The target is a bacterial molybdenum cofactor carrier, possibly a single domain of the full protein. The site combines a helical face (Glu83, Val86, Ala87, Ile90 and Lys91) with strand residues (Tyr74 and Tyr96 to Leu98) and loops that carry Tyr77, Leu78 and Pro95.

Target sequence: MLLKIISGGQTGADRAALDAGLDAGFPIGGSCPVGRMAEDGPIDQRYNLLEIGGGYRQRTRKNVADGDGTAIFYDAYLQGGTEATVAFCIKQGKPYKLIDIALVTQTVAVDLLMDFVQQFNISILNVAGPRASGCPAIYDYVNQVISQVIQRSMAE

The binder is a 91-residue minibinder that meets this site with its first two helices.

Starting sequence: MLSDKELLDALESVGYILDVSDEEAEIMARAIQGIQVLKKFKGKNVQTPEQIQDVEKARKKLDKLSEIFKKFGFDLLNATKEDLEEFIKNR

A model of the two together, with the target as the first chain:
């Protein structure tokens, strides 16, 4: 049963997932870098994130470790920090689900993530993907999909 | 023999359960982009030096991925869909 969304607090996919949780009154968390650094400035304190050392790489490693599985969104090509997230999932033996927003409709993505949550008994879902500057469409897509995943999980 | 989608599905289905080194995990993650690049140029003329270089880099990423799977007794690049399903089932 899904109980919590975690993410790193960066613009784009991270922020979209955390906003979906906050808007629904659903538990959120995750780790961010010391200084709460993100592309749009320091991450607002309303995102209850734990600051940890080692920069973006270490907080990504920790979020993968703290989640029961990771939903990874991208637009056509896996690259940058999103590629690093996959490597951490593989290194740590953690299940992950890739969602190409260029090919998968939001309705299908919700179904895929509901199945993923059930298959691996995920209570804490980590969400990853590109920052807003790297993928302008990512925020709306991830926000809509994660909001629906939360809504369906709360109704069950 | 496996399609680009089937290769991506294989990585998603078994990539996280194989006992691999940190370096091997990074190679596997980079191979995802390699598959996506090859998908982009499938059935198209690759003519510019940049396009040729991109395709060659992607094929090298797949070769490295294939060498990792051979450690687990699986010939990823010559496998059928049925071979993959059996490999997943036994993991």
């Amino acid at each position: 049963m899904l109980l919590k969304i975690i993410s790193g607090g960066q613009t784009g996919a991270d922020r979209a997932a955390l906003d979906a949780g906050l808007d629904a009154g659903f538990p959120i968390g995750g780790s961010c870098p010391v200084g709460r650094m993100a592309e749009d400035g320091p991450i607002d304190q309303r995102y209850n994130l734990l600051e940890i050392g080692g920069g973006y790489r270490q907080r990504t490693r920790k979020n993968v470790a703290d989640g029961d599985g990771t939903a990874i969104f991208y637009d056509a090509y896996l690259q940058g920090g999103t590629e690093a997230t996959v490597a951490f999932c593989i290194k740590q033996g953690k299940p992950y689900k890739l969602i190409d927003i260029a090919l998968v409709t939001q309705t299908v993505a919700v179904d895929l993530l509901m199945d993923f949550v059930q298959q691996f008994n995920i209570s804490i879902l980590n969400v990853a993907g590109p920052r807003a500057s790297g993928c302008p469409a990512i925020y709306d897509y991830v926000n809509q999909v994660i909001s629906q995943v939360i809504q369906r999980s709360m109704a069950e | 023999m496996l399609s680009d989608k089937e290769l991506l599905d294989a990585l998603e289905s078994v990539g996280y359960i194989l006992d691999v080194s940190d370096e091997e995990a990074e190679i596997m993650a980079r191979a995802i982009q390699g598959i996506q690049v090859l998908k982009k140029f499938k059935g198209k003329n690759v003519q510019t030096p940049e396009q040729i270089q991109d395709v060659e880099k992607a094929r090298k990423k797949l070769d490295k991925l294939s060498e990792i799977f051979k450690k687990f007794g699986f010939d990823l690049l010559n496998a059928t869909k049925e071979d993959l399903e059996e490999f997943i089932k036994n993991r």

All structures and outcomes here come from computer prediction, and none is measured. Every mutation is in the binder, and each mutant is compared with the parent, the best design so far.

Is complex formation predicted to be favoured or disfavoured by L11F/I32E/V37D? Strongly disfavoured. In binder helix 2, Glu32 gains a hydrogen bond to target Tyr96 but puts a charge beside target Leu78 and Leu98, which probably suit isoleucine better. Asp37 only grazes target Tyr77, where valine rested. In helix 1, Phe11 loses the backbone hydrogen bond to target Tyr96, and binder Glu12 loses its links to target Lys97 and Leu98.

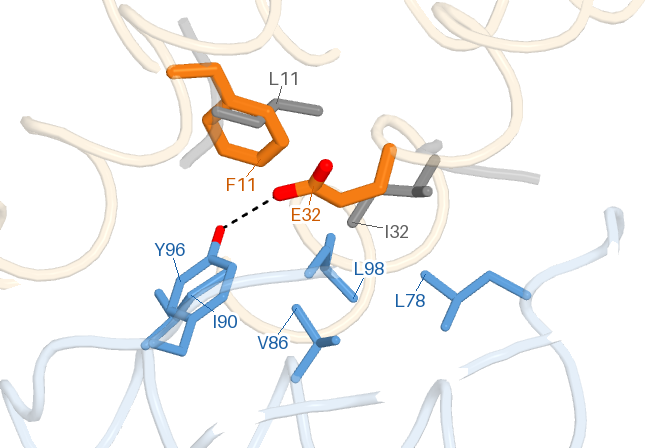
I32E and L11F near target Leu78, Tyr96 and Leu98, with old side chains gray, new ones orange and target residues blue. The close-ups each come from a single predicted structure, whose polar contacts are dashed; the text goes by what most predictions agree on, which may be fewer bonds.

How does E12D/A29V rate for predicted binding? Very harmful, most likely. The shorter Asp12 keeps the salt bridge to target Lys97 but loses the packing and the hydrogen bond to the target's Leu98 backbone. Val29 adds bulk where alanine sits against target Val86 and Ala87. New polar links from binder Arg30 and Gln33 to target Glu83 do not make up the difference.

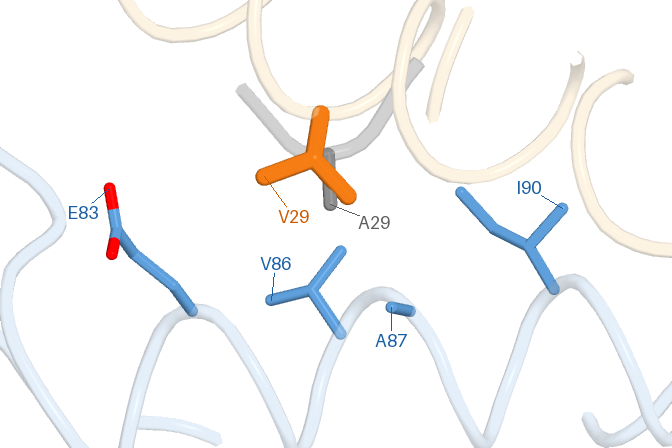
A29V beside target Glu83, Val86, Ala87 and Ile90.

Briefly, Y16L/A25M and binding? Predicted to impair it severely. The mutant cannot be placed reliably on the target, so only the parent offers clues. There, binder Tyr16 lies against target Gly93, Lys94, Pro95 and Phe120, and binder Ala25 against target Ile90 and Lys91. Leucine may cover the first patch poorly, and methionine may crowd the second.

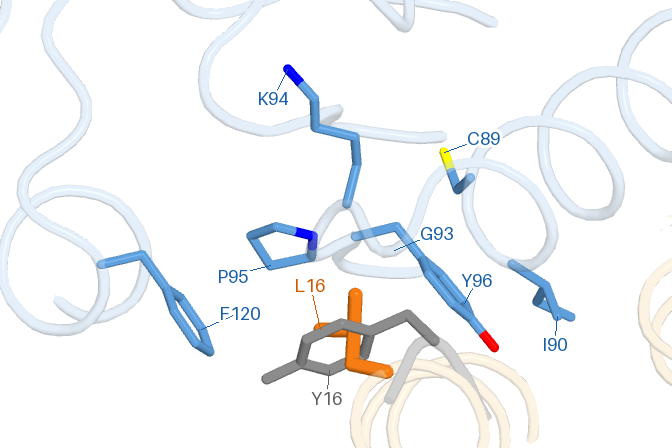
Y16L laid onto the parent's pose near target Gly93, Lys94, Pro95 and Phe120.

Does E12R/D22E/A25N favour or disfavour the modelled complex? It disfavours it heavily, leaving no trustworthy pose. Arg12 replaces the acid that pairs with target Lys97 with a like charge. Glu22 lengthens a side chain next to target Lys91, and Asn25 brings a larger, polar group to target Ile90. Any of these could contribute.

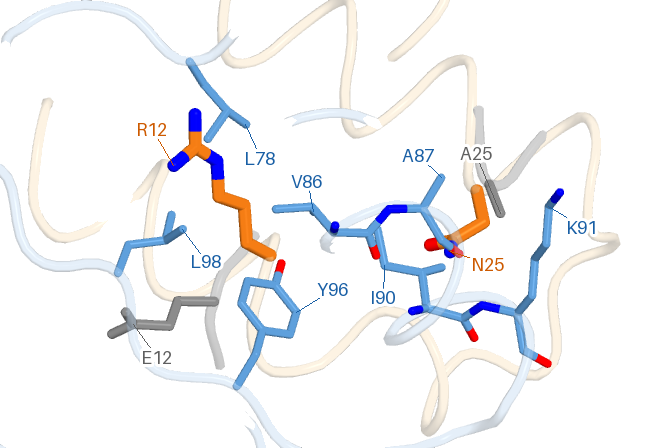
E12R and A25N laid onto the parent's pose near target Ile90, Lys91, Tyr96 and Leu98.

As a change to predicted binding, how does E12G/Y16F/R30L rate? Probably very harmful. Phe16 keeps the tyrosine's target neighbours and adds Tyr96, so the ring still appears to fit. Gly12, however, gives up the bonds to target Lys97 and Leu98, and Leu30 loses steady contact where arginine met target Glu83. These losses are the likelier causes.

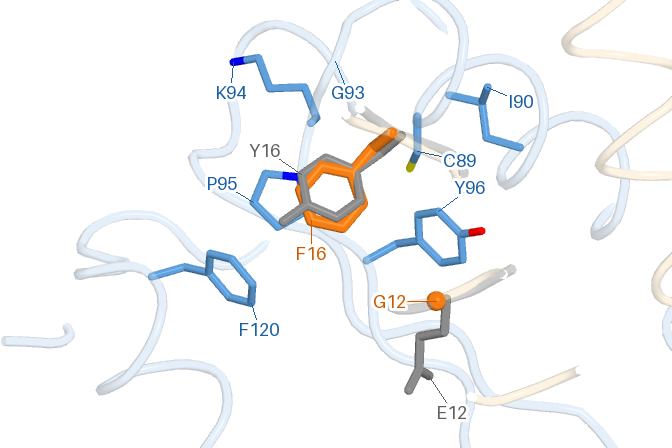
Y16F and E12G near target Pro95, Tyr96 and Phe120.

What does Q33R/K39M do to binding? It is predicted to improve it. Binder Gln33 only skims target Leu78, Gln79 and Glu83, whereas Arg33 lies against target Tyr77, plausibly because a long, cationic side chain suits an aromatic ring. Met39 has no steady contact, where lysine brushed target Leu103. The contacts point to Arg33, but the mutations are not tested apart. This mutant becomes the parent.

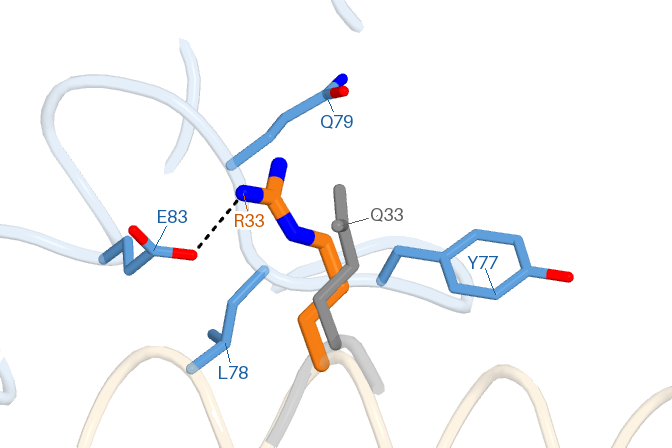
Q33R beside target Tyr77, Leu78, Gln79 and Glu83.

Is the predicted complex favoured or disfavoured by D22Q/A29E? Strongly disfavoured, with no dependable pose. Gln22 removes the charge behind the parent's salt bridge to target Lys91. Glu29 puts a larger, charged side chain where alanine meets target Val86 and Ala87, a nonpolar spot that probably has little room for it.

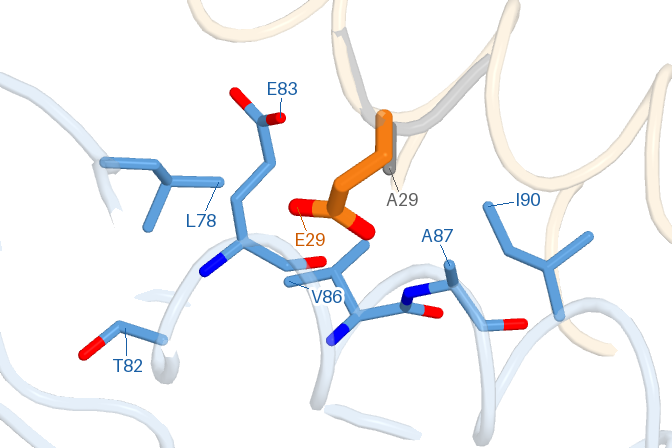
A29E laid onto the parent's pose near target Glu83, Val86, Ala87 and Ile90.

How should D22G/R33L be rated for predicted binding? Neutral, most likely. Gly22 drops the salt bridge to target Lys91, while Leu33 keeps contact with target Tyr77 and adds Gln79. Binder Ile32 also reaches target Val86. The salt bridge therefore seems dispensable, which shifts suspicion for the previous result toward A29E. The parent stays.

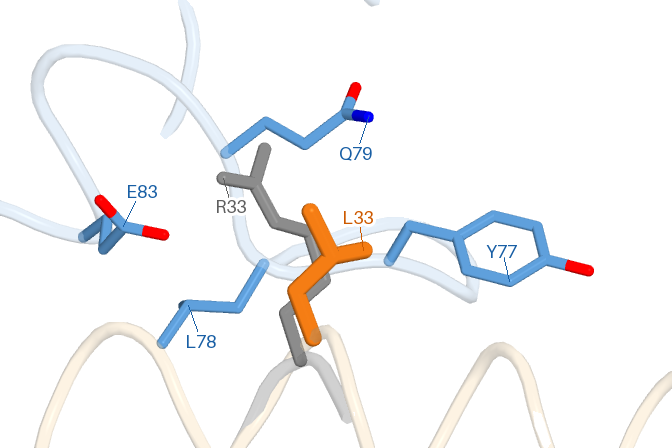
R33L beside target Tyr77, Leu78, Gln79 and Glu83.

In short, I17L/R30K/Q53K and binding? A predicted improvement. Binder position 17, in helix 1, and position 53, in helix 3, have no steady target contact before or after. Lys30 only brushes target Glu83, as arginine does in the parent. Binder Ala25 gains contact with target Ala87, but the mutated residues' own contacts do not explain the result. All three mutations are carried forward.

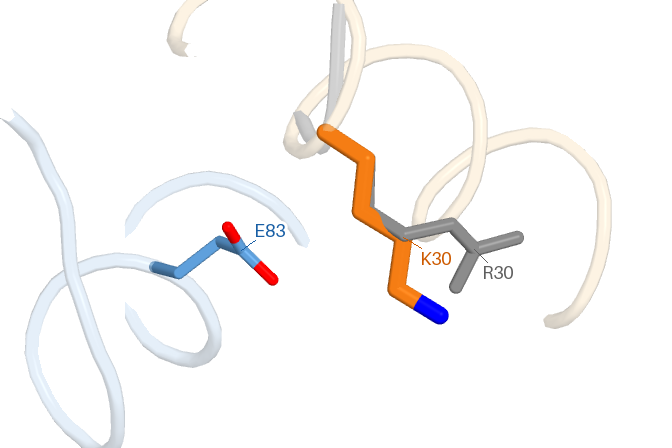
R30K near target Glu83.

Does E12R/K40D favour or disfavour complex formation? It is predicted to disfavour it strongly. Arg12 finds new target partners, bonding to Tyr74 and Asp100, but the salt bridge to target Lys97 is gone. Asp40 keeps lysine's packing and hydrogen bond with target Tyr77, while binder Arg33 loses its bond to the target's Leu78 backbone. New bonds need not be worth as much as those they replace.

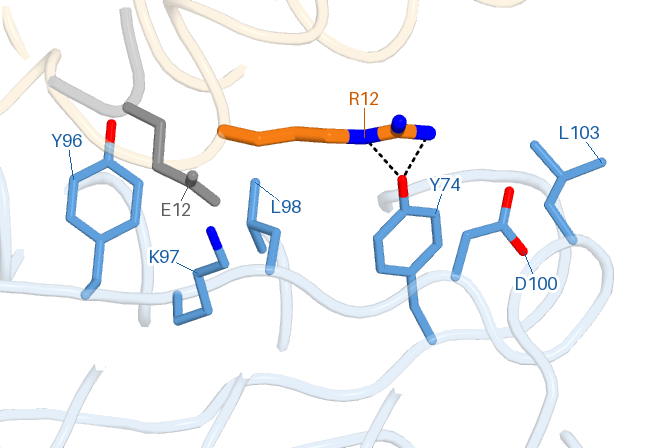
E12R among target Tyr74, Lys97, Leu98 and Asp100.

How does M28F/R33L/Q47K rate for modelled binding? Very harmful, most likely. Phe28 meets target Ile90 as methionine does, and Lys47, in a binder loop, has no steady contact. Leu33 stays against target Tyr77 but loses the hydrogen bond to the target's Leu78 backbone, and binder Lys40 loses its bond to Tyr77. R33L was tolerated in an earlier parent alongside D22G, so the rigid ring at position 28 may share the blame.

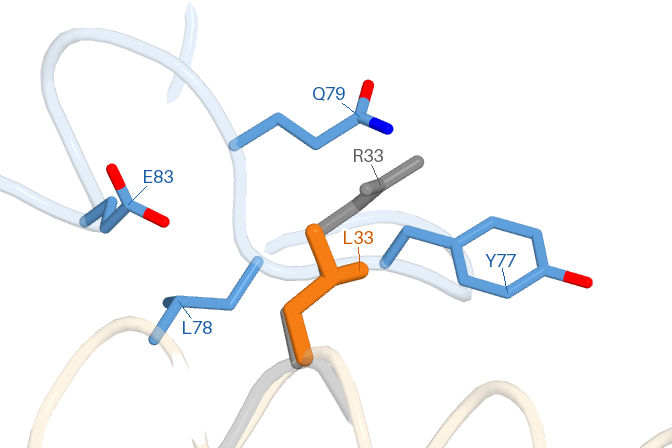
R33L near target Tyr77, Leu78 and Gln79.

Briefly, G15D/A25L and binding? Predicted to impair it badly, with no reliable placement. In the parent, binder Gly15 lies at the edge of target Ile90, and binder Ala25 nestles against target Ala87, Ile90 and Lys91. Both mutations enlarge small residues near the same isoleucine, which could hold the helices apart.

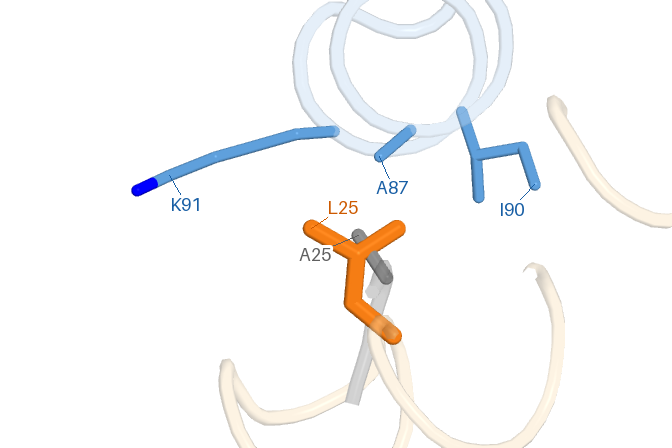
A25L beside target Ala87, Ile90 and Lys91.

Is complex formation expected to be favoured or disfavoured by Y16K/A25M/Q36I? Strongly disfavoured, and the pose is uncertain. Lys16 removes the ring beside target Pro95 and Phe120, and Met25 again enlarges the alanine. Isoleucine cannot make the side-chain hydrogen bonds that binder Gln36 forms with target Tyr74 and the Leu78 backbone. These effects cannot be separated.

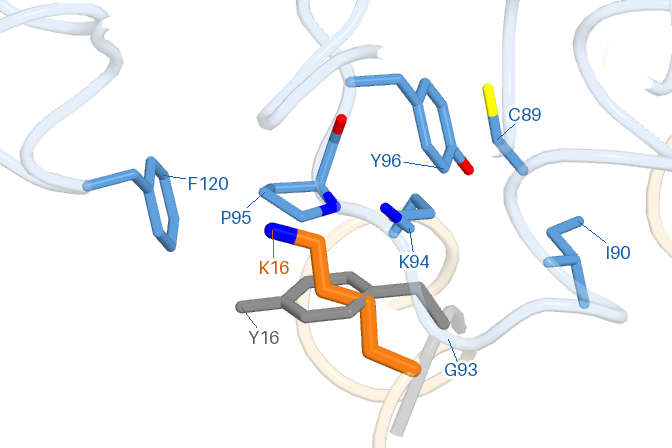
Y16K laid onto the parent's pose near target Gly93, Lys94, Pro95 and Phe120.

What rating does L17I/R33Q earn for predicted binding? Harmful, most likely, though not drastically. Both mutations restore starting residues, and binder position 17 still has no steady contact. Gln33 loses arginine's packing against target Tyr77 and its bond to the Leu78 backbone. Binder Lys40 also loses its bond to Tyr77, although binder Lys30 gains a salt bridge to target Glu83. This supports a role for Arg33 without isolating it.

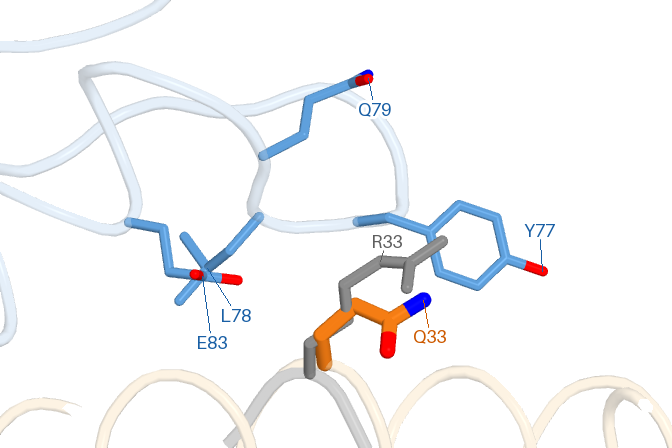
R33Q beside target Tyr77, Leu78, Gln79 and Glu83.

What does L7K/S13Q/N90K do to binding? It is predicted to improve it. Binder positions 7 and 13, in helix 1, and 90, in helix 4, have no steady target contact before or after. Elsewhere, binder Ile32 gains target Val86, and binder Leu11 loses its backbone bond to target Tyr96. The contacts offer no clear explanation. This mutant becomes the parent.

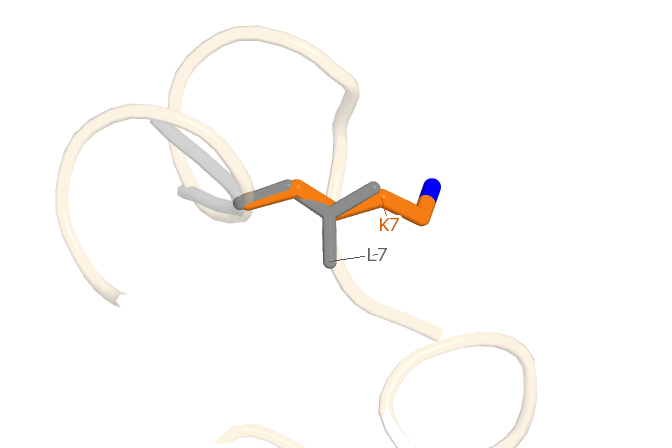
L7K, with no target residue close enough to be drawn.

Does E12R/A29L/R33S favour or disfavour the predicted complex? It disfavours it strongly, and no convincing pose emerges. Arg12 again reverses the charge facing target Lys97, and Leu29 may crowd target Val86 and Ala87. Ser33 is probably too short to replace arginine, which in this parent lies against target Tyr77 and bonds to Gln79.

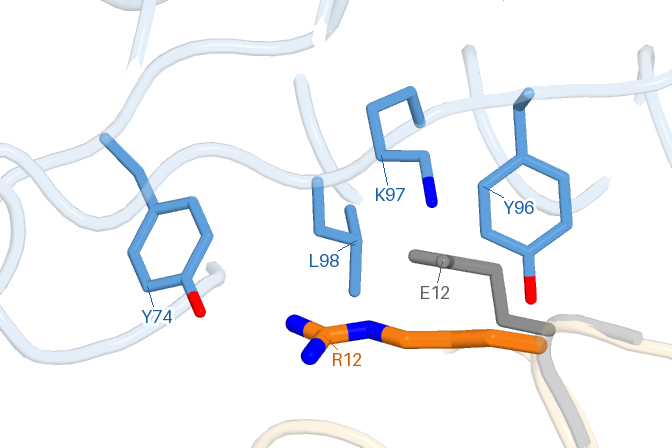
E12R laid onto the parent's pose near target Tyr74, Tyr96, Lys97 and Leu98.

The best design overall carries L7K/S13Q/I17L/R30K/Q33R/K39M/Q53K/N90K. It is predicted to bind far better than the starting design, with a confidently modelled interface.

Final sequence: MLSDKEKLDALEQVGYLLDVSDEEAEIMAKAIRGIQVLMKFKGKNVQTPEQIKDVEKARKKLDKLSEIFKKFGFDLLNATKEDLEEFIKKR

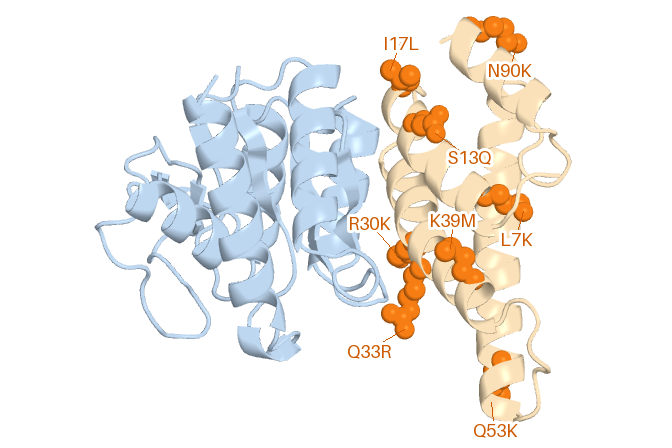
The final complex, with the target pale blue, the binder pale orange and side chains that differ from the start as orange spheres.

For this target, the predictions favour keeping the starting interface and refining its edges, though every inference comes from mutations made in groups. In binder helix 1, they favour Glu12, whose charge and reach suit target Lys97 and the Leu98 backbone, and an aromatic ring at position 16 against target Pro95 and Phe120. In binder helix 2, they favour small alanines at 25 and 29 against the target helix, Met28 beside target Ile90, and nonpolar Ile32 against target Leu78, Val86 and Leu98. Binder Gln36 supplies hydrogen bonds to target Tyr74 and Leu78, while binder Arg33, Val37 and Lys40 gather around target Tyr77. Binder position 22 appears more forgiving.

The predictions argue against enlarging binder positions 25 or 29, shortening Glu12 or reversing its charge, removing the ring at 16, and placing acids at the nonpolar contacts made by 32 and 37.